Scientist: The target is the cytochrome b5 heme-binding domain of mouse membrane-associated progesterone receptor component 2: DFSLEQLRQYDGARTPRILLAVNGKVFDVTKGSKFYGPAGPYGIFAGRDASRGLATFCLDKDALRDEYDDLSDLNAVQMESVREWEMQFKEKYDYVGRLL

The starting nanobody, numbered sequentially, is: QVQLQESGGGLVQAGGSLRLSCAASGGSFNLNTLAWFRQAPGKAREFAAGIKQLRRTYDYEDSVKGRFTISRDNAKNTMYLQMNSLKPEDTAVYYCAADKDLDDNPLSDPSLYDYWGKGTQVTVSS

This is the structural model for those sequences.
Amino acid sequence: DFSLEQLRQYDGARTPRILLAVNGKVFDVTKGSKFYGPAGPYGIFAGRDASRGLATFCLDKDALRDEYDDLSDLNAVQMESVREWEMQFKEKYDYVGRLL
Amino acid sequence: QVQLQESGGGLVQAGGSLRLSCAASGGSFNLNTLAWFRQAPGKAREFAAGIKQLRRTYDYEDSVKGRFTISRDNAKNTMYLQMNSLKPEDTAVYYCAADKDLDDNPLSDPSLYDYWGKGTQVTVSS
């Protein structure tokens, strides 16, 4: 399991391993470094909780939180989107633990 | 299973406007890549307009640029194509298409899209 601070270390820059969280679950997206690496279009999610950004279709820094994001302000459509993104990541990438 | 349903087609005089809708059902709310294609009689299906939502990338076929506007209402899970200044050459069956993948493939590539509607006829008379 990972705290947000532990997760931040796995950003493909500090280490070659890239982790991100979706819906409280941490995935190893290292094999997707074309997309999630420092030069990739989704690199802002590397080492971060990507749930809000994916749910709102937003790559701005404002979609990222420095503290645990319980997503309590998302509406039902957005929360279902988070669950759909989680399933897509489970199919493509290795689940490696929970976000604390 | 994602199902796409177009509406809003019809007969319109040249210079007129139509707004097409594409409603998605089947519980999918993470459709990142959305497009409209069209097929005129006796011709191949061709790209008209598309959007990659997360990257906020929009693309339009040159002949519709400035006249057509693609948009998305995520709360209704519906995509729109506003068609203004219509010309007889715009006459076609218009298809909506969607995909969930976060890839970098061009919007104009029909092989990108896993989900297609059945089409709606647009006829522009002179």
């Amino acid at each position: 399991d990972f705290s947000l601070e532990q997760l931040r270390q796995y950003d493909g820059a500090r280490t070659p391993r890239i982790l991100l969280a979706v819906n409280g679950k941490v995935f190893d997206v290292t094999k997707g470094s074309k997309f999630y690496g420092p030069a990739g279009p989704y690199g802002i999610f590397a080492g971060r909780d990507a749930s809000r950004g994916l749910a709102t279709f937003c790559l701005d820094k404002d979609a990222l939180r420095d503290e645990y994001d319980d997503l309590s302000d998302l509406n039902a459509v957005q929360m279902e989107s988070v669950r759909e993104w989680e399933m897509q990541f489970k199919e493509k990438y290795d689940y490696v633990g929970r976000l604390l | 299973q994602v199902q796409l349903q177009e509406s809003g087609g019809g007969l319109v005089q040249a210079g007129g406007s139509l707004r097409l809708s594409c409603a998605a059902s089947g519980g999918s709310f993470n459709l990142n890549t959305l497009a409209w294609f069209r097929q005129a009689p006796g011709k191949a299906r061709e790209f008209a307009a598309g959007i990659k939502q997360l990257r906020r990338t929009y693309d339009y076929e040159d002949s519709v640029k400035g006249r057509f506007t693609i948009s998305r209402d995520n709360a209704k899970n519906t995509m729109y194509l506003q068609m203004n200044s219509l010309k007889p050459e715009d006459t076609a069956v218009y298809y909506c298409a969607a995909d969930k993948d976060l890839d970098d493939n061009p919007l104009s590539d029909p092989s990108l899209y896993d989900y297609w509607g059945k089409g709606t006829q647009v006829t522009v008379s002179s």

All structures and binding outcomes here are predictions from modeled complexes, not measurements.

Would you keep or drop binder Leu54 to Asp? This CDR2 leucine packs against target Tyr42, Phe57, Cys58 and Leu59.

Colleague: Drop it; predicted binding suffers badly. The mutant finds no reliable pose, probably because a charged carboxylate suits this greasy patch poorly.

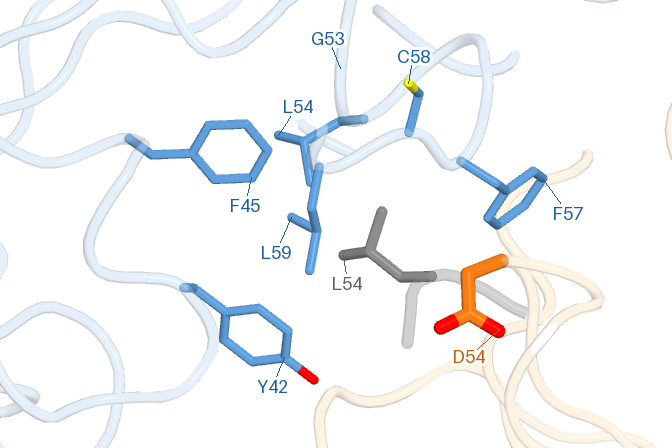
Binder Leu54 to Asp, overlaid on the earlier pose near target Tyr42, Phe57 and Leu59, with the old side chain gray, the new orange and target residues blue. The close-ups each come from a single predicted structure, whose polar contacts are dashed; a bond that most other predictions lack is treated as absent in the text.

Scientist: Is Phe29 to Gly in CDR1 beneficial, detrimental or neutral? Phe29 rests on target Val77, Glu80 and Ser81, and its backbone hydrogen-bonds to Glu84.

Colleague: Beneficial in the model, so it becomes the incumbent. Gly29 loses the packing but makes backbone bonds to both target Ser81 and Glu84. Its flexibility may help the loop settle against that helix.

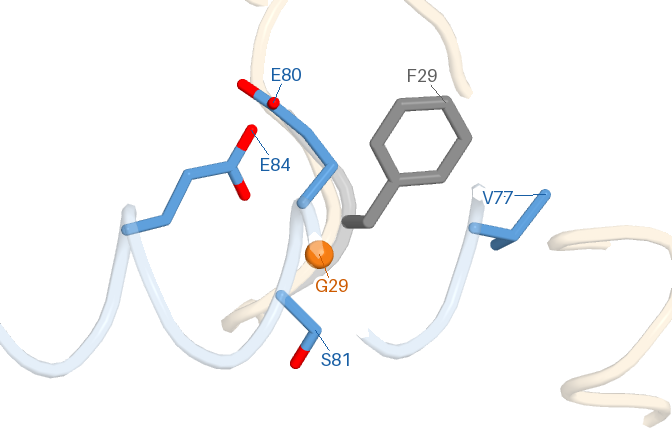
Binder Phe29 to Gly beside target Val77, Glu80, Ser81 and Glu84.

Scientist: How would Asn30 to Leu change the interaction? This CDR1 asparagine hydrogen-bonds with target Glu84 and packs against it and Trp85.

Colleague: It is expected to weaken it greatly. Leu30 only grazes target Glu84 and Gln88. Leucine is similar in size but lacks the amide, so the lost hydrogen bonding is the likely cost.

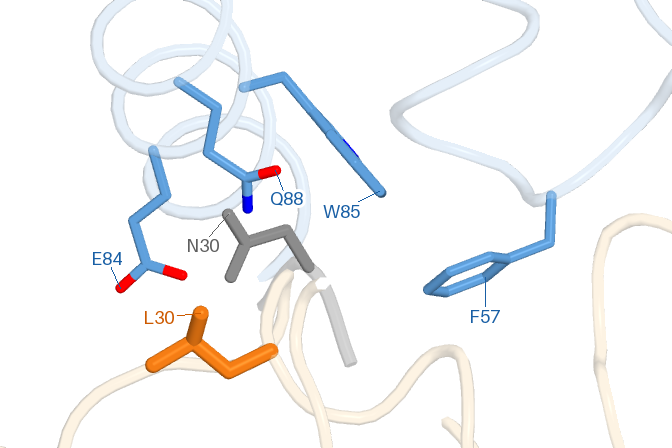
Binder Asn30 to Leu near target Glu84, Trp85 and Gln88.

Scientist: What happens to recognition with Asn30 to Arg plus Leu31 to Phe? Leu31 just brushes target Phe57.

Colleague: Predicted recognition suffers. Arg30 leaves target Glu84 and Trp85 for Phe57, Val77, Ser81 and the Ala55 backbone, while Phe31 still only brushes Phe57. Binder Gly29 also loses its bond to target Ser81. The rearrangement may be responsible, though neither mutation is isolated.

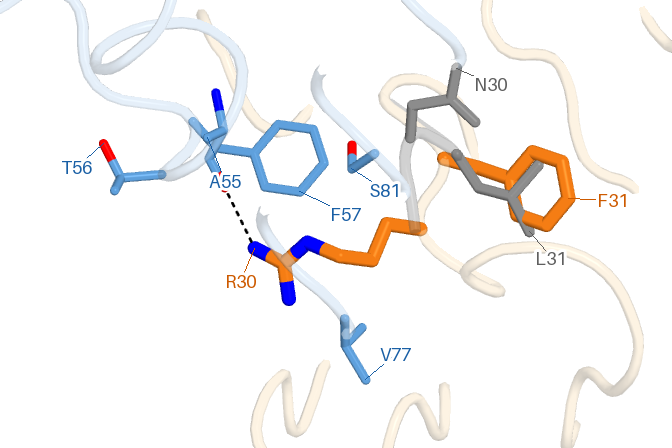
Binder Asn30 to Arg and Leu31 to Phe, poses overlaid, near target Ala55, Phe57, Val77 and Ser81.

Scientist: Would you keep Ser28 to Ala with Arg55 to Leu? Ser28 in CDR1 skims target Glu84; Arg55 in CDR2 lies against target Pro41 and Tyr42.

Colleague: Keep them; predicted binding improves, and both enter the incumbent. Each retains its predecessor's contacts. Binder Asn32 gains target Trp85, and binder Leu102 gains Phe89 but loses a backbone bond to Tyr42. Leucine plausibly suits the proline and tyrosine rings, but either mutation could be responsible.

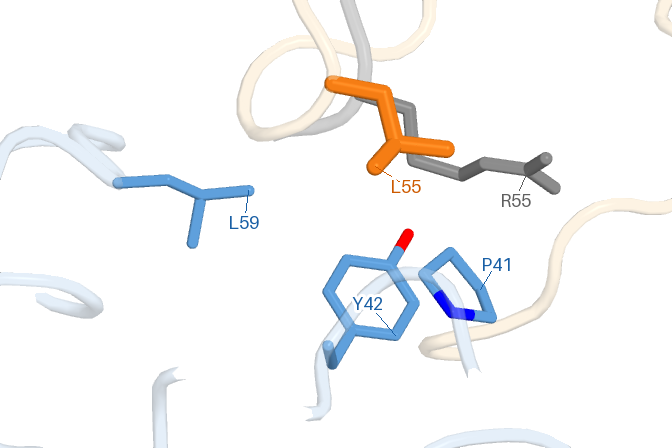
Binder Arg55 to Leu beside target Pro41, Tyr42 and Leu59.

Scientist: Which label fits Gly29 to Met with Asp104 to Tyr? Gly29 bonds to target Ser81 and Glu84; Asp104 in CDR3 rests on target Pro41.

Colleague: Strongly detrimental, by prediction. Met29 keeps those bonds and adds packing on target Glu80, Ser81 and Glu84. Tyr104 leaves target Pro41 and scarcely reaches Phe35. That displacement could matter, but the effects aren't separable.

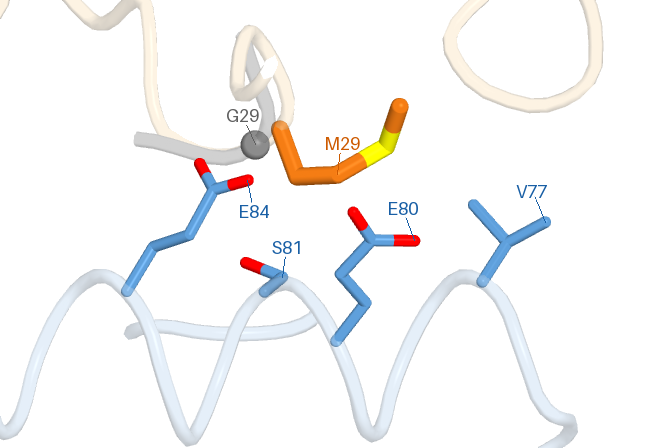
Binder Gly29 to Met beside target Glu80, Ser81 and Glu84.

Scientist: How would Gln53 to Tyr in CDR2 affect the interaction? Gln53 leans on target Phe57.

Colleague: It would weaken it sharply in the model. Tyr53 still meets target Phe57, while binder Asn32 shifts from target Trp85 to Phe57. The contacts don't clearly explain this; perhaps the ring crowds neighboring loops.

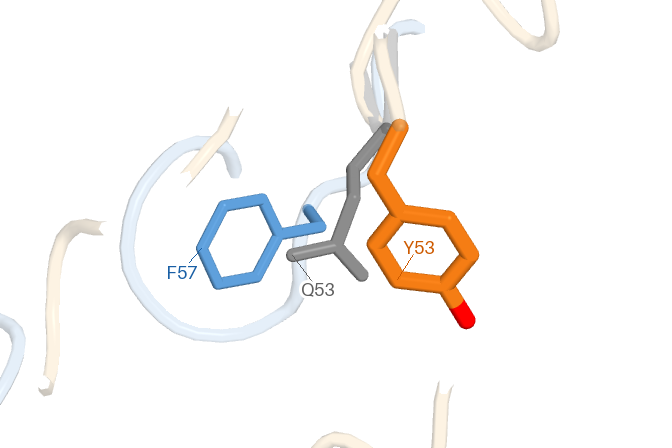
Binder Gln53 to Tyr beside target Phe57.

Scientist: How does recognition fare with Leu55 to Ile plus Asp104 to Tyr? Both current residues touch target Pro41, and Leu55 also touches Tyr42.

Colleague: It suffers in the prediction. Ile55 holds only target Tyr42, and Tyr104 again just skims Phe35. Both let go of target Pro41, a plausible cost.

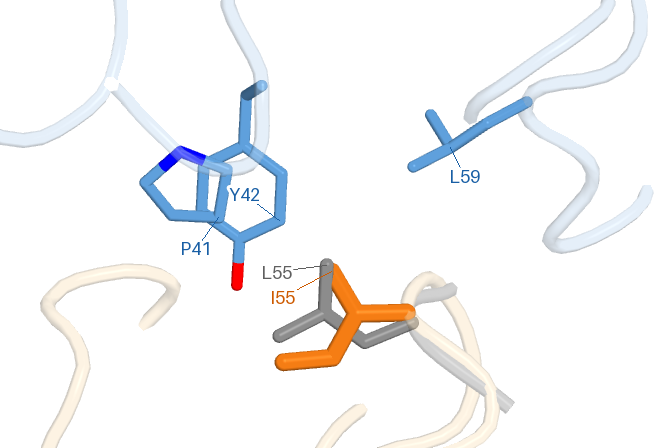
Binder Leu55 to Ile near target Pro41, Tyr42 and Leu59.

Scientist: At that same Pro41 patch on the target, would you keep Leu55 to Arg with Asp104 to Leu?

Colleague: Drop them; computed binding suffers. Both retain their contacts, but binder Asn32 loses target Trp85 and binder Leu102 loses Phe89. Simply touching the proline seems insufficient, and the cause remains unclear.

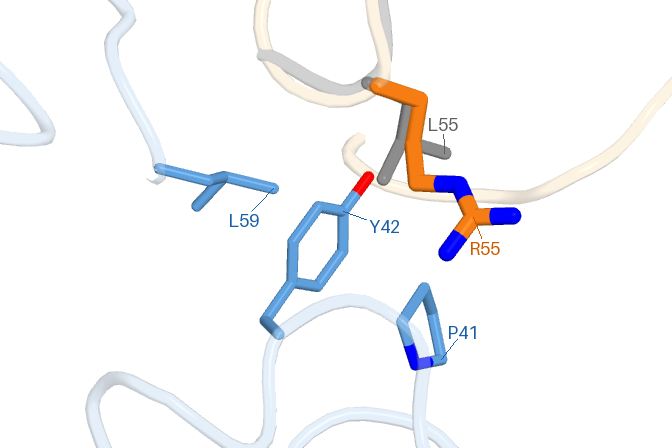
Binder Leu55 to Arg beside target Pro41, Tyr42 and Leu59.

Scientist: How would you label Gly29 to Leu with Asp103 to Asn? Gly29 has its backbone bonds to the target helix; Asp103 in CDR3 packs on target Phe35 and bonds through its backbone to Tyr42.

Colleague: Predicted neutral, so the incumbent stays. Leu29 packs along target Val77, Glu80, Ser81 and Glu84 but loses the Ser81 bond. Asn103 preserves the aspartate's contacts, suggesting that the charge is dispensable, unless the mutations offset each other.

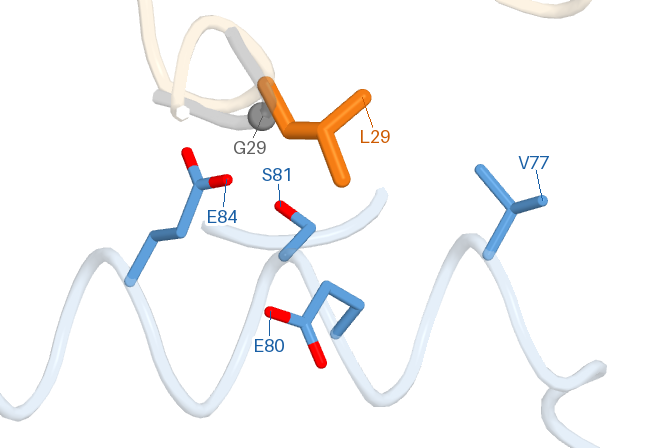
Binder Gly29 to Leu beside target Val77, Glu80, Ser81 and Glu84.

Scientist: What would Leu55 to Pro do to the interaction, where leucine covers target Pro41 and Tyr42?

Colleague: It is predicted to weaken it. Pro55 touches both, but binder Leu54 trades its packing on target Tyr42 for a backbone bond and contacts the target's own Leu54. Proline's constrained backbone probably reshapes the loop.

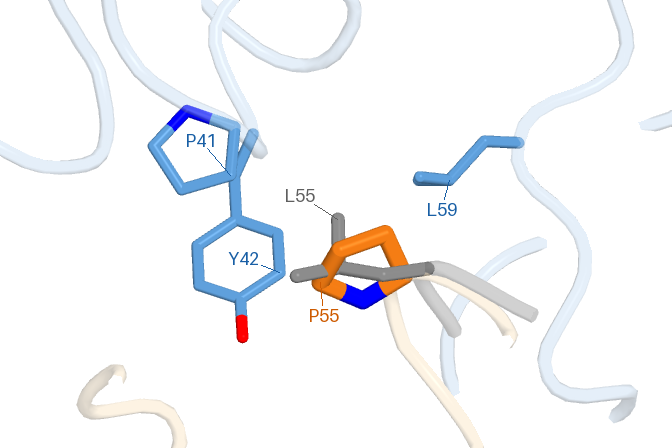
Binder Leu55 to Pro beside target Pro41, Tyr42 and Leu59.

Scientist: And recognition with Gly29 to Tyr plus Leu55 to Gly? That changes residues contacting target Ser81 and Glu84, and Pro41 and Tyr42, respectively.

Colleague: Modeled recognition suffers. Tyr29 keeps the backbone bonds and packs along the helix, but Gly55 merely grazes target Leu59. Binder Asn30 also loses its bond to the target Glu84 backbone. The added packing apparently cannot offset these losses.

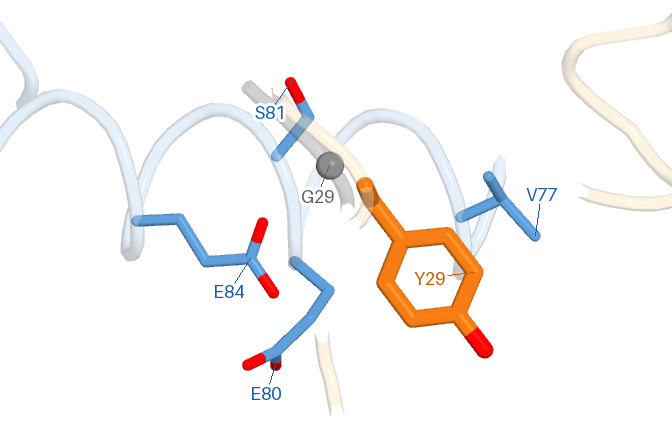
Binder Gly29 to Tyr beside target Val77, Glu80, Ser81 and Glu84.

Scientist: Keep or drop binder Leu54 to Lys, against target Tyr42, Phe57, Cys58 and Leu59?

Colleague: Drop it; predicted binding falls steeply, with no dependable pose. Both charges fare badly here, suggesting that the patch needs a nonpolar partner.

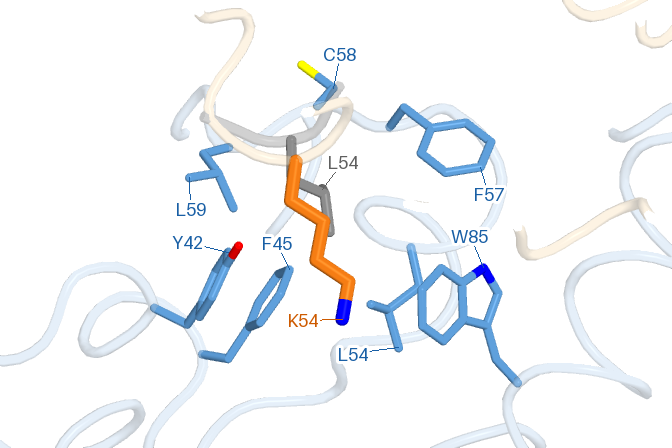
Binder Leu54 to Lys, overlaid on the earlier pose near target Tyr42, Phe57, Cys58 and Leu59.

Scientist: Which label suits Leu102 to Ser? This CDR3 leucine sits against target Tyr42, Trp85 and Phe89.

Colleague: Detrimental, as modeled. Ser102 makes no lasting contact, and binder Leu54 shifts from target Cys58 toward Trp85. Serine is probably too small and polar to fill this aromatic cluster.

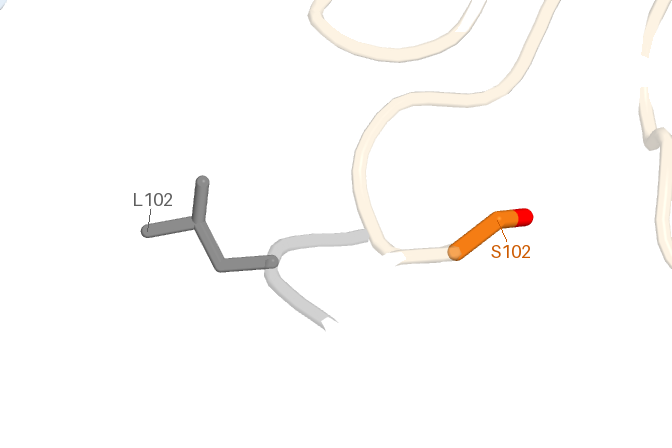
Binder Leu102 to Ser, with the two poses overlaid.

Scientist: How would Leu55 to Arg with Asp103 to Gly change the interaction? Leu55 touches target Pro41 and Tyr42; Asp103 touches Phe35 and Tyr42.

Colleague: It likely wouldn't, by prediction, and the incumbent stays. Arg55 retains the packing. Gly103 barely reaches target Phe35 and loses the backbone bond to Tyr42, but binder Leu102 gains one, perhaps compensating. Arginine can thus be tolerated at 55 in some combinations.

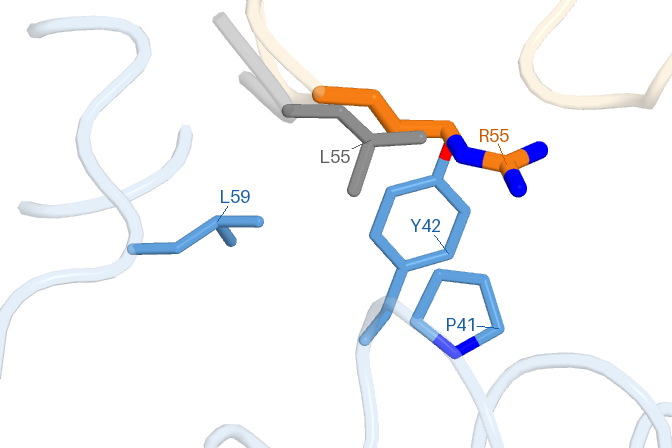
Binder Leu55 to Arg near target Pro41, Tyr42 and Leu59.

Scientist: What about recognition with Gly29 to Thr and Gln53 to Trp? The glycine bonds to target Ser81 and Glu84, and the glutamine rests on target Phe57.

Colleague: Predicted recognition suffers greatly. Thr29 adds hydrogen bonds to target Ser81 and Glu84. Trp53 still meets target Phe57, but binder framework residue Asn74 loses it. Given the result with Tyr53, I suspect the bulky ring, though it isn't isolated here.

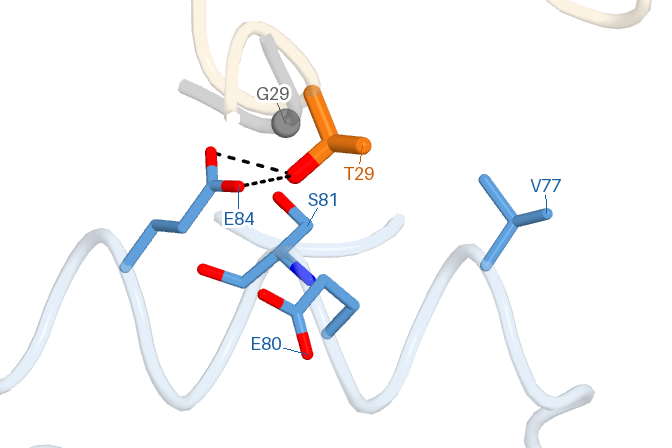
Binder Gly29 to Thr beside target Ser81 and Glu84.

Scientist: Would you keep Asp101 to Glu in CDR3? Asp101 forms a salt bridge with target Lys92.

Colleague: Keep it; predicted binding improves, making this the incumbent. Glu101 preserves the bridge, and binder Leu102 gains target Leu54, although binder Asn32 loses Trp85. The extra methylene may maintain the charge pair while letting the neighboring leucine settle deeper.

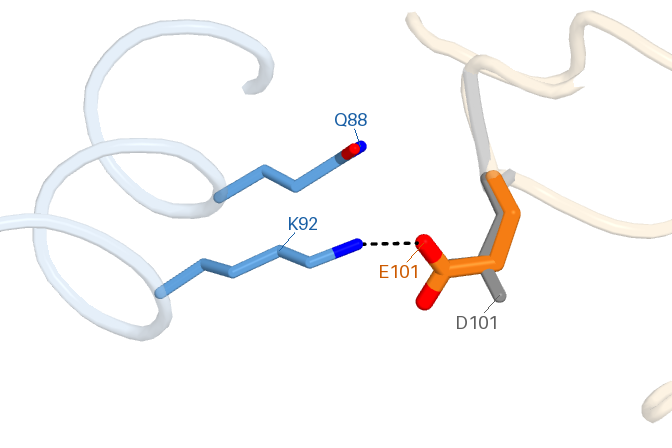
Binder Asp101 to Glu beside target Gln88 and Lys92.

Scientist: Which design is best overall?

Colleague: That one, predicted to bind far better than the start, with a confidently modeled interface. It carries Ser28 to Ala, Phe29 to Gly, Arg55 to Leu and Asp101 to Glu: QVQLQESGGGLVQAGGSLRLSCAASGGAGNLNTLAWFRQAPGKAREFAAGIKQLLRTYDYEDSVKGRFTISRDNAKNTMYLQMNSLKPEDTAVYYCAADKELDDNPLSDPSLYDYWGKGTQVTVSS

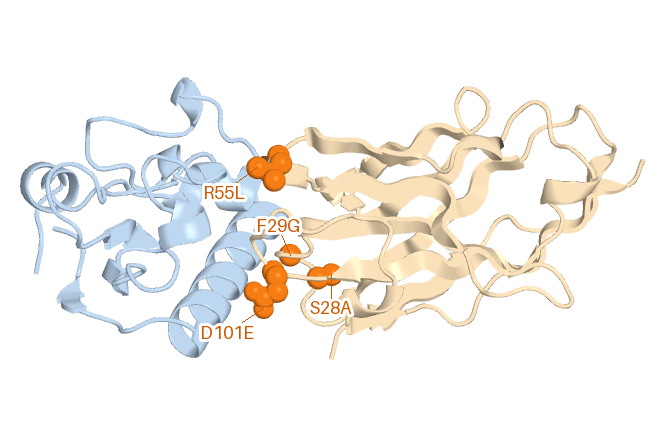
The whole complex, target pale blue and binder pale orange, with side chains that differ from the start as orange spheres.

Scientist: What does this target want from a binder?

Colleague: The predictions favor two nonpolar anchors: binder Leu54 against target Tyr42, Phe57, Cys58 and Leu59, and binder Leu102 among target Tyr36, Tyr42, Leu54, Trp85 and Phe89. Around them, they favor binder Gly29 and Asn30 hydrogen-bonding to the target helix bearing Glu84, Glu101 paired with target Lys92, and Gln53 on target Phe57. Binder Leu55 and Asp104 are reasonable choices against target Pro41, though their evidence comes mostly from paired mutations, and binder position 103 looks tolerant.

They argue against charge at binder position 54, a small polar residue at 102, large aromatics at 53, proline at 55 and giving up the amide at 30. No mutant that adds side-chain contacts at 29 improves on glycine.